The surface this nanobody covers on a bacterial RusA family crossover junction endodeoxyribonuclease is built around an exposed strand near the start of the chain. A helix flanks it on one side, and a loop and a second strand lie on the other.

Target sequence: MTDESLVIILPLPAKNLHPNHPIASMKGRFAKASAAKRYRKLAREHIRQEEISSAPWPHIEVQVTFYHPTKRRRDTDNAIASIKSAYDGIVDSGLVSDDTPEYMTRREPEFKFDPEFPRIEFVLTRLERPK

Starting nanobody: QVQLVESGGGLVQAGGSLRLSCAASGSTVSFSMTGWYRQAPGKQRELVAVIASLGFTNYADSVEGRSTISSDNAKNTVYLQLSSLKPEDTAVYYCNARPSRRNRNVDVYDYWGQGTQVTVSS

Folding the sequences together gives this model.
């Protein structure tokens, strides 16, 4: 058994994917749905490019790190919500069968300051079963 | 195992342009991120530009608007095009790359090239 892992780097999510972003119109709802779909596809394609294997991994452990350009305090729940569509993309890629606890363990997210390269990093580690 | 080789540096007049190349050799390795860093004498190494897989990029403020980072996956090569060069761009430019895939106890976190000198004369 190996501790195989995959590193995926995504841009910070579009601001309309944040829970506190107001949506008061049908146009705004379509824009949010489009942004979510793009982010989901981005995560999926990053993983598909790696051609990991023909079968899903039995389980993955997910460590996510937010690299923000400012040192503002962030609400952890809001940050996780803003990248929900990336998790959908991870499942869409076929790396893992589903995002439920049987298939995915999510570690407490990390938050770091990086004005030079704001980004989201996922480290996806293969496990044979949940921890 | 993986070697990063920079090329394309040299002496150029202010206002000129250079294209730096970072070629990867060794086993078949994909990178989640490749970046260019530079270090002038007496200064700390600083980020110039970075490209993540699928073409997501970021640039240092000092070169934004006059630099372009791009990749050619078929050649395992990342390019940095610098234009409107200034004497303060004089530095050794280093390529850095982070593998997408690793086994925790075997693979390194990232690789560095040897550097290529860029000198901009006034």
């Amino acid at each position: 058994m190996t501790d195989e892992s995959l590193v995926i780097i995504l841009p910070l999510p579009a601001k309309n994917l944040h829970p506190n972003h107001p949506i008061a119109s049908m146009k705004g709802r379509f824009a949010k749905a489009s942004a979510a779909k793009r982010y989901r596809k981005l995560a999926r394609e990053h993983i598909r490019q790696e051609e990991i294997s023909s079968a899903p991994w039995p389980h993955i452990e997910v460590q996510v790190t937010f690299y923000h350009p400012t040192k503002r305090r962030r609400d952890t729940d809001n940050a996780i919500a803003s990248i929900k569509s990336a998790y959908d993309g991870i499942v869409d890629s076929g790396l893992v069968s589903d995002d439920t606890p049987e298939y995915m363990t999510r570690r407490e997210p990390e938050f770091k300051f990086d004005p030079e390269f704001p980004r989201i990093e996922f480290v996806l580690t293969r496990l044979e079963r949940p921890k | 195992q993986v070697q990063l080789v920079e090329s394309g540096g040299g002496l150029v007049q202010a206002g000129g342009s250079l294209r730096l190349s970072c070629a990867a050799s060794g086993s078949t390795v994909s990178f989640s991120m490749t970046g260019w860093y530079r270090q002038a004498p007496g200064k700390q190494r600083e980020l110039v530009a970075v490209i993540a897989s699928l073409g997501f990029t970021n640039y240092a403020d000092s070169v934004e608007g006059r630099s372009t980072i791009s990749s050619d996956n078929a050649k395992n090569t990342v390019y940095l095009q610098l234009s409107s060069l200034k004497p303060e761009d004089t530095a050794v430019y280093y390529c850095n790359a982070r593998p997408s895939r690793r086994n925790r106890n075997v693979d390194v976190y990232d690789y560095w090239g040897q550097g290529t000198q860029v000198t901009v004369s006034s």

Numbering runs sequentially along each chain rather than by an antibody scheme. All structures and outcomes here are computed, and none has been tested at the bench. Each step edits the nanobody and is compared with the working design, the best one so far.

## Step 1: L54Y and R104F

Problem: In CDR2, Leu54 rests on target Leu42, Glu45, His46 and Gln49. In CDR3, Arg104 forms a salt bridge and a backbone hydrogen bond with target Asp3. What happens if both become aromatic?

Solution: The pair is predicted to be tolerated, with no gain, and is not kept. Tyr54 stays on the helix but loses Gln49, while Phe104 merely leans on Asp3. The salt bridge appears dispensable.

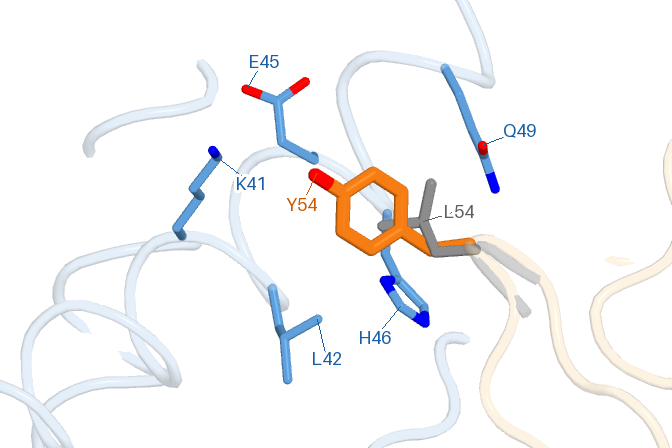
L54Y beside target Leu42, Glu45, His46 and Gln49, with the old side chain gray, the new one orange and target residues blue. These views use one predicted model apiece and draw its polar contacts as dashes; the discussion ignores those that don't recur across predictions.

## Step 2: P99W and R104N

Problem: CDR3's Pro99 only grazes target Val7, and Arg104 pairs with target Asp3. How do tryptophan and asparagine fare there?

Solution: The variant ranks far worse and is dropped. It has no reliable pose. Trading a rigid proline for a bulky ring may disrupt the loop, but the two edits are not separated.

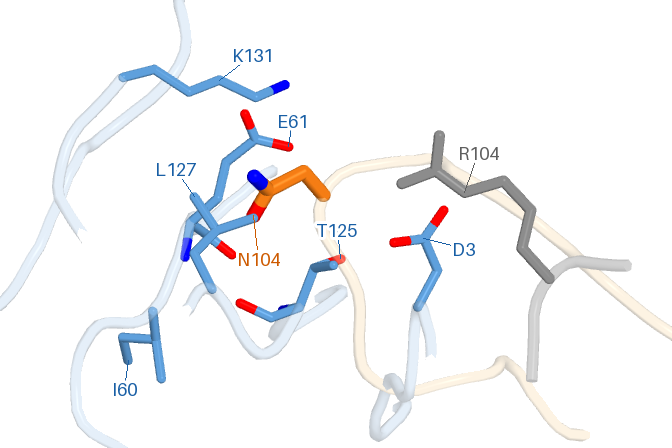
R104N laid onto the earlier pose, near target Asp3, Glu61 and Thr125.

## Step 3: L54Y

Problem: Leu54 lies against the target helix from Leu42 to Gln49. What does tyrosine do on its own?

Solution: It scores level with the working design, so leucine stays. Tyr54 touches only target Leu42 and Glu45, suggesting that this spot accepts a ring without rewarding it.

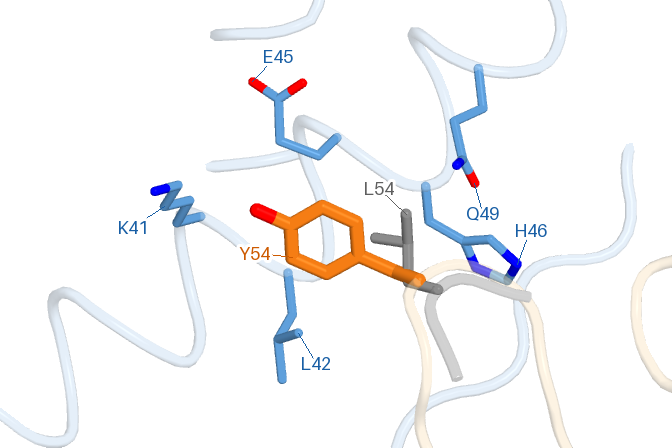
L54Y with target Leu42, Glu45, His46 and Gln49.

## Step 4: R101Y

Problem: Arg101 in CDR3 makes a salt bridge with target Glu4 and packs against target Ile52. Can tyrosine take its place?

Solution: The edit is predicted to be very damaging and is discarded. The pose shifts, with Tyr101 bonding backbone to backbone with target Val7. The nanobody gains contacts with target Pro11 and Glu116 but loses hydrogen bonds to target His46 and Glu50. A positive charge probably helps position the loop on this acidic patch.

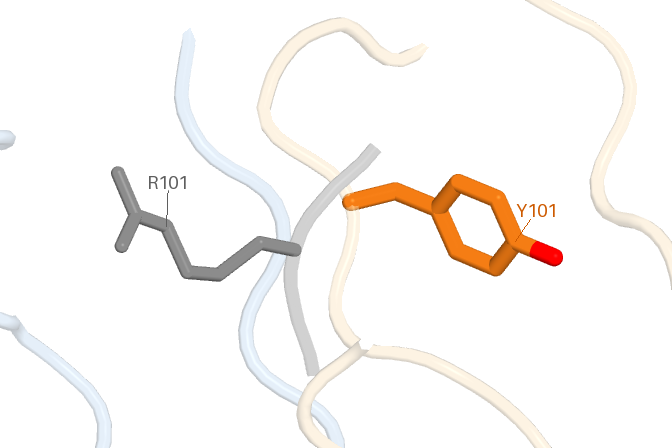
R101Y with the old binder laid onto the new pose, where no target residue is close enough to be drawn.

## Step 5: Y109F

Problem: Tyr109 in CDR3 has no lasting contact with the target. Does its hydroxyl matter?

Solution: The ranking is essentially unchanged, and tyrosine remains. Phe109 makes no steady contact either, so the hydroxyl seems to contribute little.

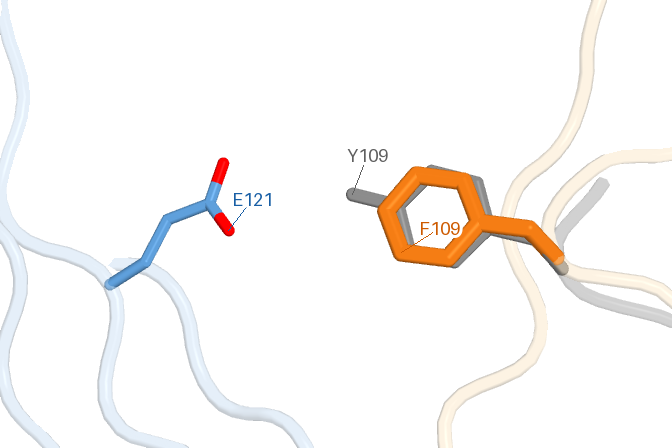
Y109F near target Glu121.

## Step 6: R102L

Problem: CDR3's Arg102 holds target Ser5 through a hydrogen bond between backbones. What if it becomes leucine?

Solution: This is computed to be favorable, and R102L joins the working design. Leu102 keeps the backbone bond, while neighboring Arg101 loses its salt bridge to target Glu4. These contacts do not explain the gain.

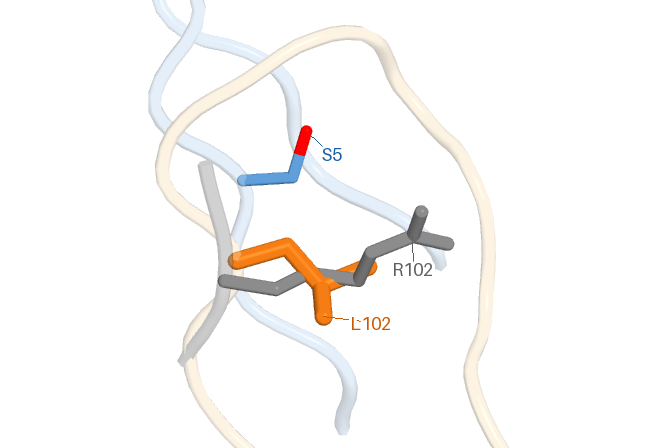
R102L next to target Ser5.

## Step 7: F56Y

Problem: Phe56 in CDR2 nestles against target Leu10, Pro11 and Phe117. What does an added hydroxyl do?

Solution: The variant scores far below the working design and is rejected. It adopts a different pose, in which Tyr56 touches target Pro11, Pro13, Ala14, Tyr39 and Leu42 and hydrogen bonds to the Ala14 backbone. The original nonpolar site may have no room or partner for a hydroxyl.

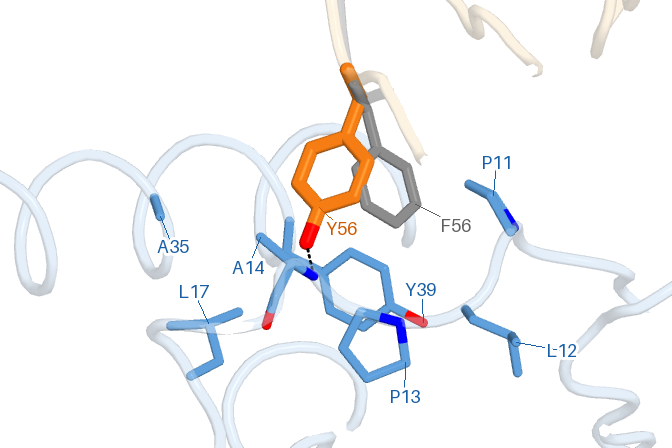
F56Y with the old binder laid onto the new pose, among target Pro11, Pro13, Ala14 and Tyr39.

## Step 8: A52L

Problem: The small Ala52 in CDR2 touches target Ile9. How does a longer side chain fare?

Solution: Leucine is predicted to be advantageous and is carried forward. It reaches target Ile9, Leu10 and Phe117, probably filling hydrophobic space that alanine leaves empty. Nanobody Phe56 gives up its contacts with the latter two, and Ser32 leaves target Val7. Framework Leu47 gains a backbone hydrogen bond to target Glu116, although the nanobody's Glu46 now sits near that like charge.

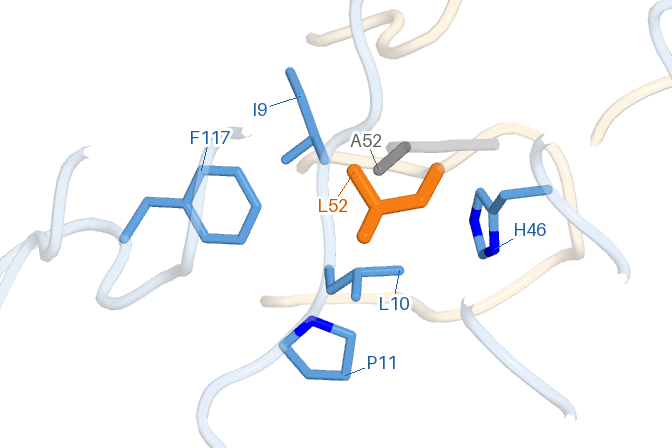
A52L among target Ile9, Leu10 and Phe117.

## Step 9: S53A

Problem: Ser53 in CDR2 now hydrogen bonds to target Gln49. What follows if it loses its hydroxyl?

Solution: The edit is computed to be neutral and is not adopted. Ala53 only brushes target His46 and Gln49. The lost bond may be worth little, since water can satisfy an exposed glutamine.

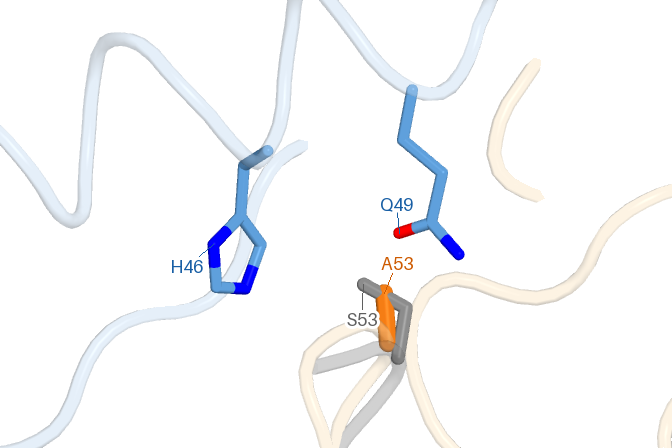
S53A beside target His46 and Gln49.

## Step 10: N58L

Problem: CDR2's Asn58 bonds to the backbone of target Glu116 and packs against target Phe117. Can leucine stand in?

Solution: It ranks about the same, so asparagine stays. Leu58 makes only glancing contact with this target loop, while nanobody Arg104 recovers its backbone bond to target Asp3. Asn58's hydrogen bond looks optional.

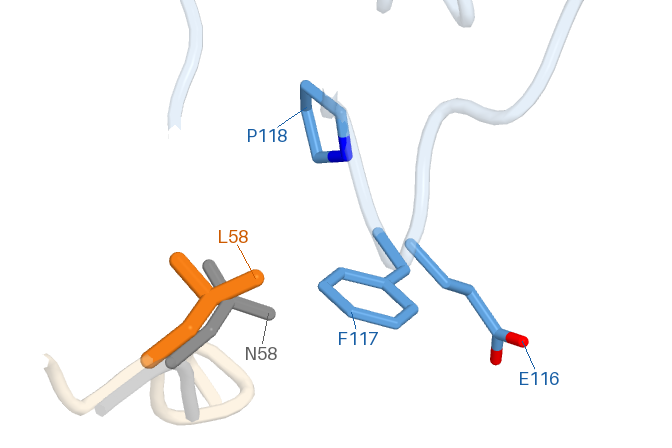
N58L near target Glu116, Phe117 and Pro118.

## Step 11: L102Y

Problem: In the working design, Leu102 bonds to the backbone of target Ser5 and also touches target Val7. What does a ring change?

Solution: Tyrosine is predicted to be tolerated but brings no advance, and it is set aside. Both contacts persist, and nanobody Ser32 returns to Val7. Extra bulk apparently adds little here.

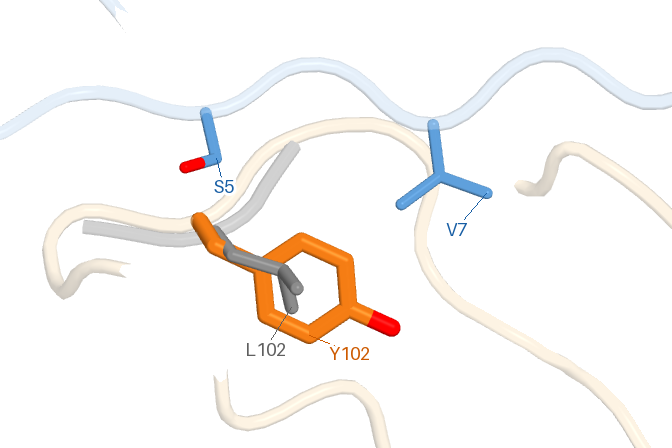
L102Y with target Ser5 and Val7.

## Step 12: R98P

Problem: Arg98 in CDR3 forms a salt bridge with target Glu121 but lies near the like charge of target Arg119. How does proline compare?

Solution: Proline ranks worse and is not kept. It makes no steady target contact, so the likely cost is removing an interaction without supplying another. Its ring may also strain the base of the loop.

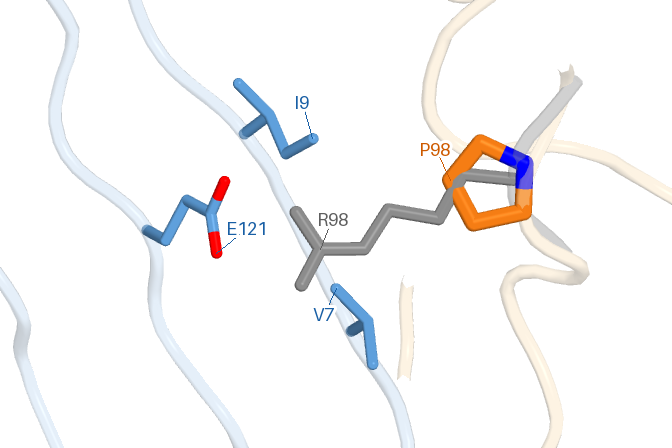
R98P near target Val7, Ile9 and Glu121.

## Step 13: L102Q

Problem: Leu102 contacts target Ser5 and Val7. What about polar glutamine?

Solution: The two score alike, and leucine remains. Gln102 preserves both contacts, and nanobody Arg98 and Val108 also reach Val7. With leucine, tyrosine and glutamine all comparable, the earlier gain may owe more to removing arginine than to adding a hydrophobic group.

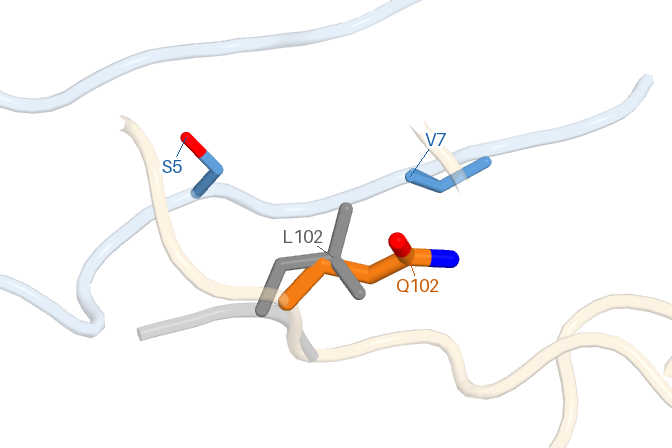
L102Q with target Ser5 and Val7.

## Step 14: R104T

Problem: Arg104 has a salt bridge to target Asp3. What happens with short, uncharged threonine?

Solution: The change is computed to make little difference and is left out. Thr104 bonds to Asp3 through the backbone instead. The target's chain end is probably flexible and wet, which would make a charge pair there worth little.

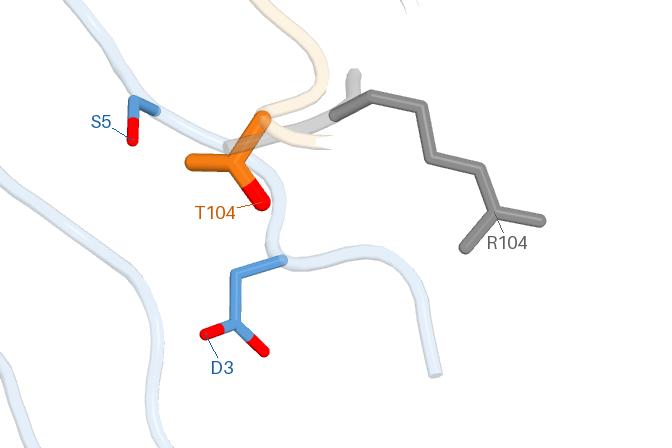
R104T beside target Asp3 and Ser5.

## Step 15: S53G and R98N

Problem: Ser53 bonds to target Gln49, and Arg98 pairs with target Glu121. How does the design respond when both shrink?

Solution: The combination is computed to be unfavorable and is dropped. Gly53 scarcely meets the helix, and Asn98 has no stable partner. The alanine and proline results make position 98 the likelier cause, though glycine could also loosen CDR2.

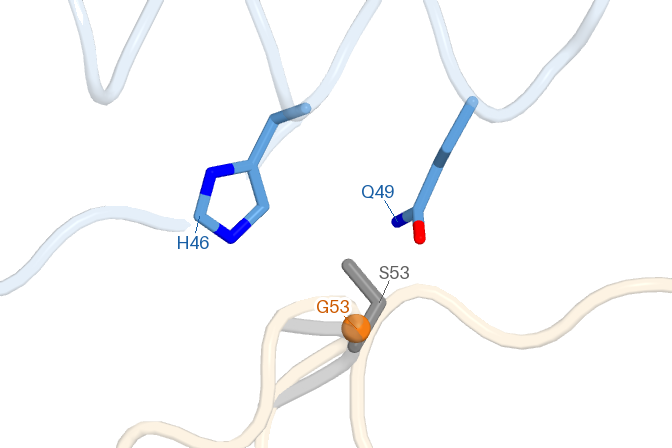
S53G near target His46 and Gln49.

## Step 16: R98I and Y109W

Problem: Arg98 sits by target Glu121 and Arg119, while Tyr109 makes no steady contact. What do isoleucine and tryptophan do together?

Solution: The pair scores above the working design, and both edits are kept. Ile98 packs on target Ile9, and Trp109 covers target Val7, Glu121 and Val123. Nanobody Ser32 also gains a hydrogen bond to the Val7 backbone. Broader nonpolar packing and relief from the Arg119 repulsion plausibly outweigh the lost salt bridge, but neither edit can be credited alone.

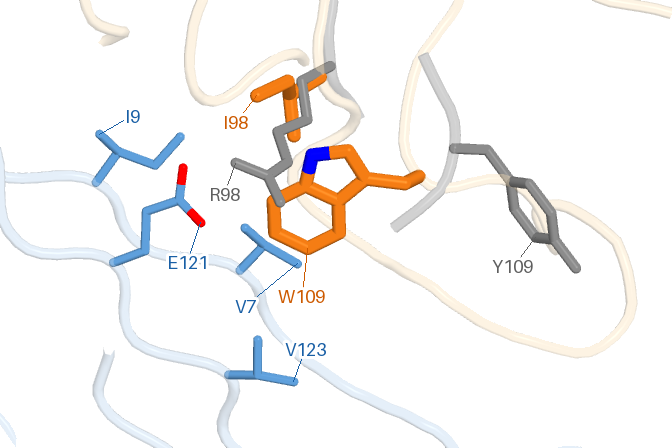
R98I and Y109W with target Val7, Ile9, Glu121 and Val123.

## Step 17: S32Y and P99V

Problem: Ser32 in CDR1 bonds to the backbone of target Val7 and touches target Ile9, while Pro99 skims Val7. How do tyrosine and valine fare?

Solution: Together they are predicted to be severely damaging and are discarded. No dependable pose emerges. Tyrosine may crowd the strand, or CDR3 may need its proline; the two effects cannot be told apart.

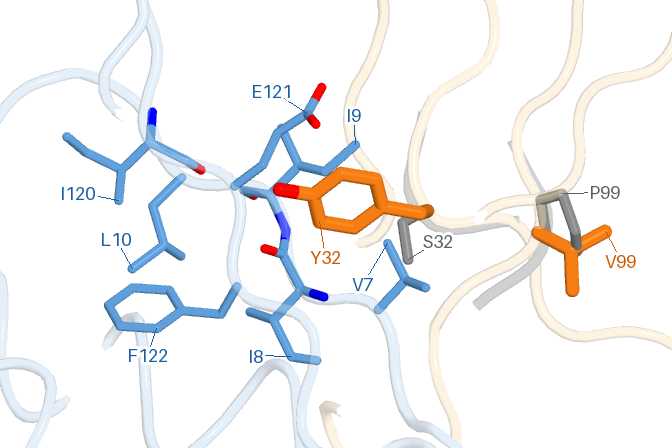
S32Y and P99V laid onto the earlier pose, near target Val7, Ile8, Ile9 and Glu121.

## Step 18: V50N

Problem: Val50 in CDR2 rests against target Phe117. What does a polar residue of similar size do?

Solution: Asparagine ranks on a par with valine and is not adopted. It still touches Phe117, so this contact may depend more on size than on polarity. Nearby, nanobody Phe56 gains target Leu42 and Met33 loses target Ile9.

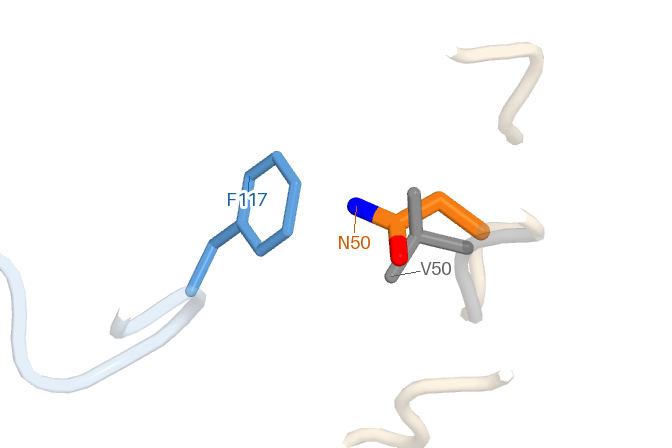
V50N against target Phe117.

## What the target wants

The best design carries A52L, R98I, R102L and Y109W. It ranks far better than the start, and its interface is predicted with confidence.

Final nanobody: QVQLVESGGGLVQAGGSLRLSCAASGSTVSFSMTGWYRQAPGKQRELVAVILSLGFTNYADSVEGRSTISSDNAKNTVYLQLSSLKPEDTAVYYCNAIPSRLNRNVDVWDYWGQGTQVTVSS

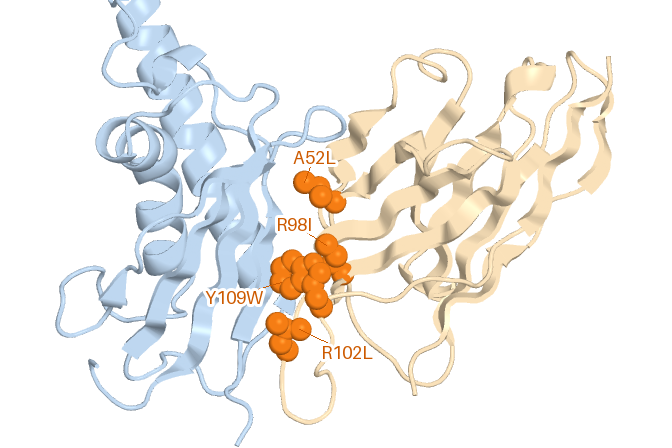
The final complex, with the target pale blue, the nanobody pale orange and side chains that differ from the start as orange spheres.

The predictions favor nonpolar cover over target Ile9, Leu10, Pro11 and Phe117, supplied by nanobody Met33, Leu52 and Phe56. Ile98 and Trp109, as a pair, extend that cover toward target Val7 and Val123.

They also favor holding the target strand by its backbone, through nanobody Ser32, Ser100 and position 102, where uncharged residues of several shapes serve. Arg101 is worth keeping beside the acidic patch, where it ends up paired with target Glu50. Nanobody positions 50, 53, 54, 58 and 104 accept some substitutions with no predicted gain.

The changes to avoid are tyrosine at nanobody positions 56 or 101 and residues at 98 that leave it without a contact. Replacing Pro99 or enlarging Ser32 also looks risky, although that evidence comes only from paired edits.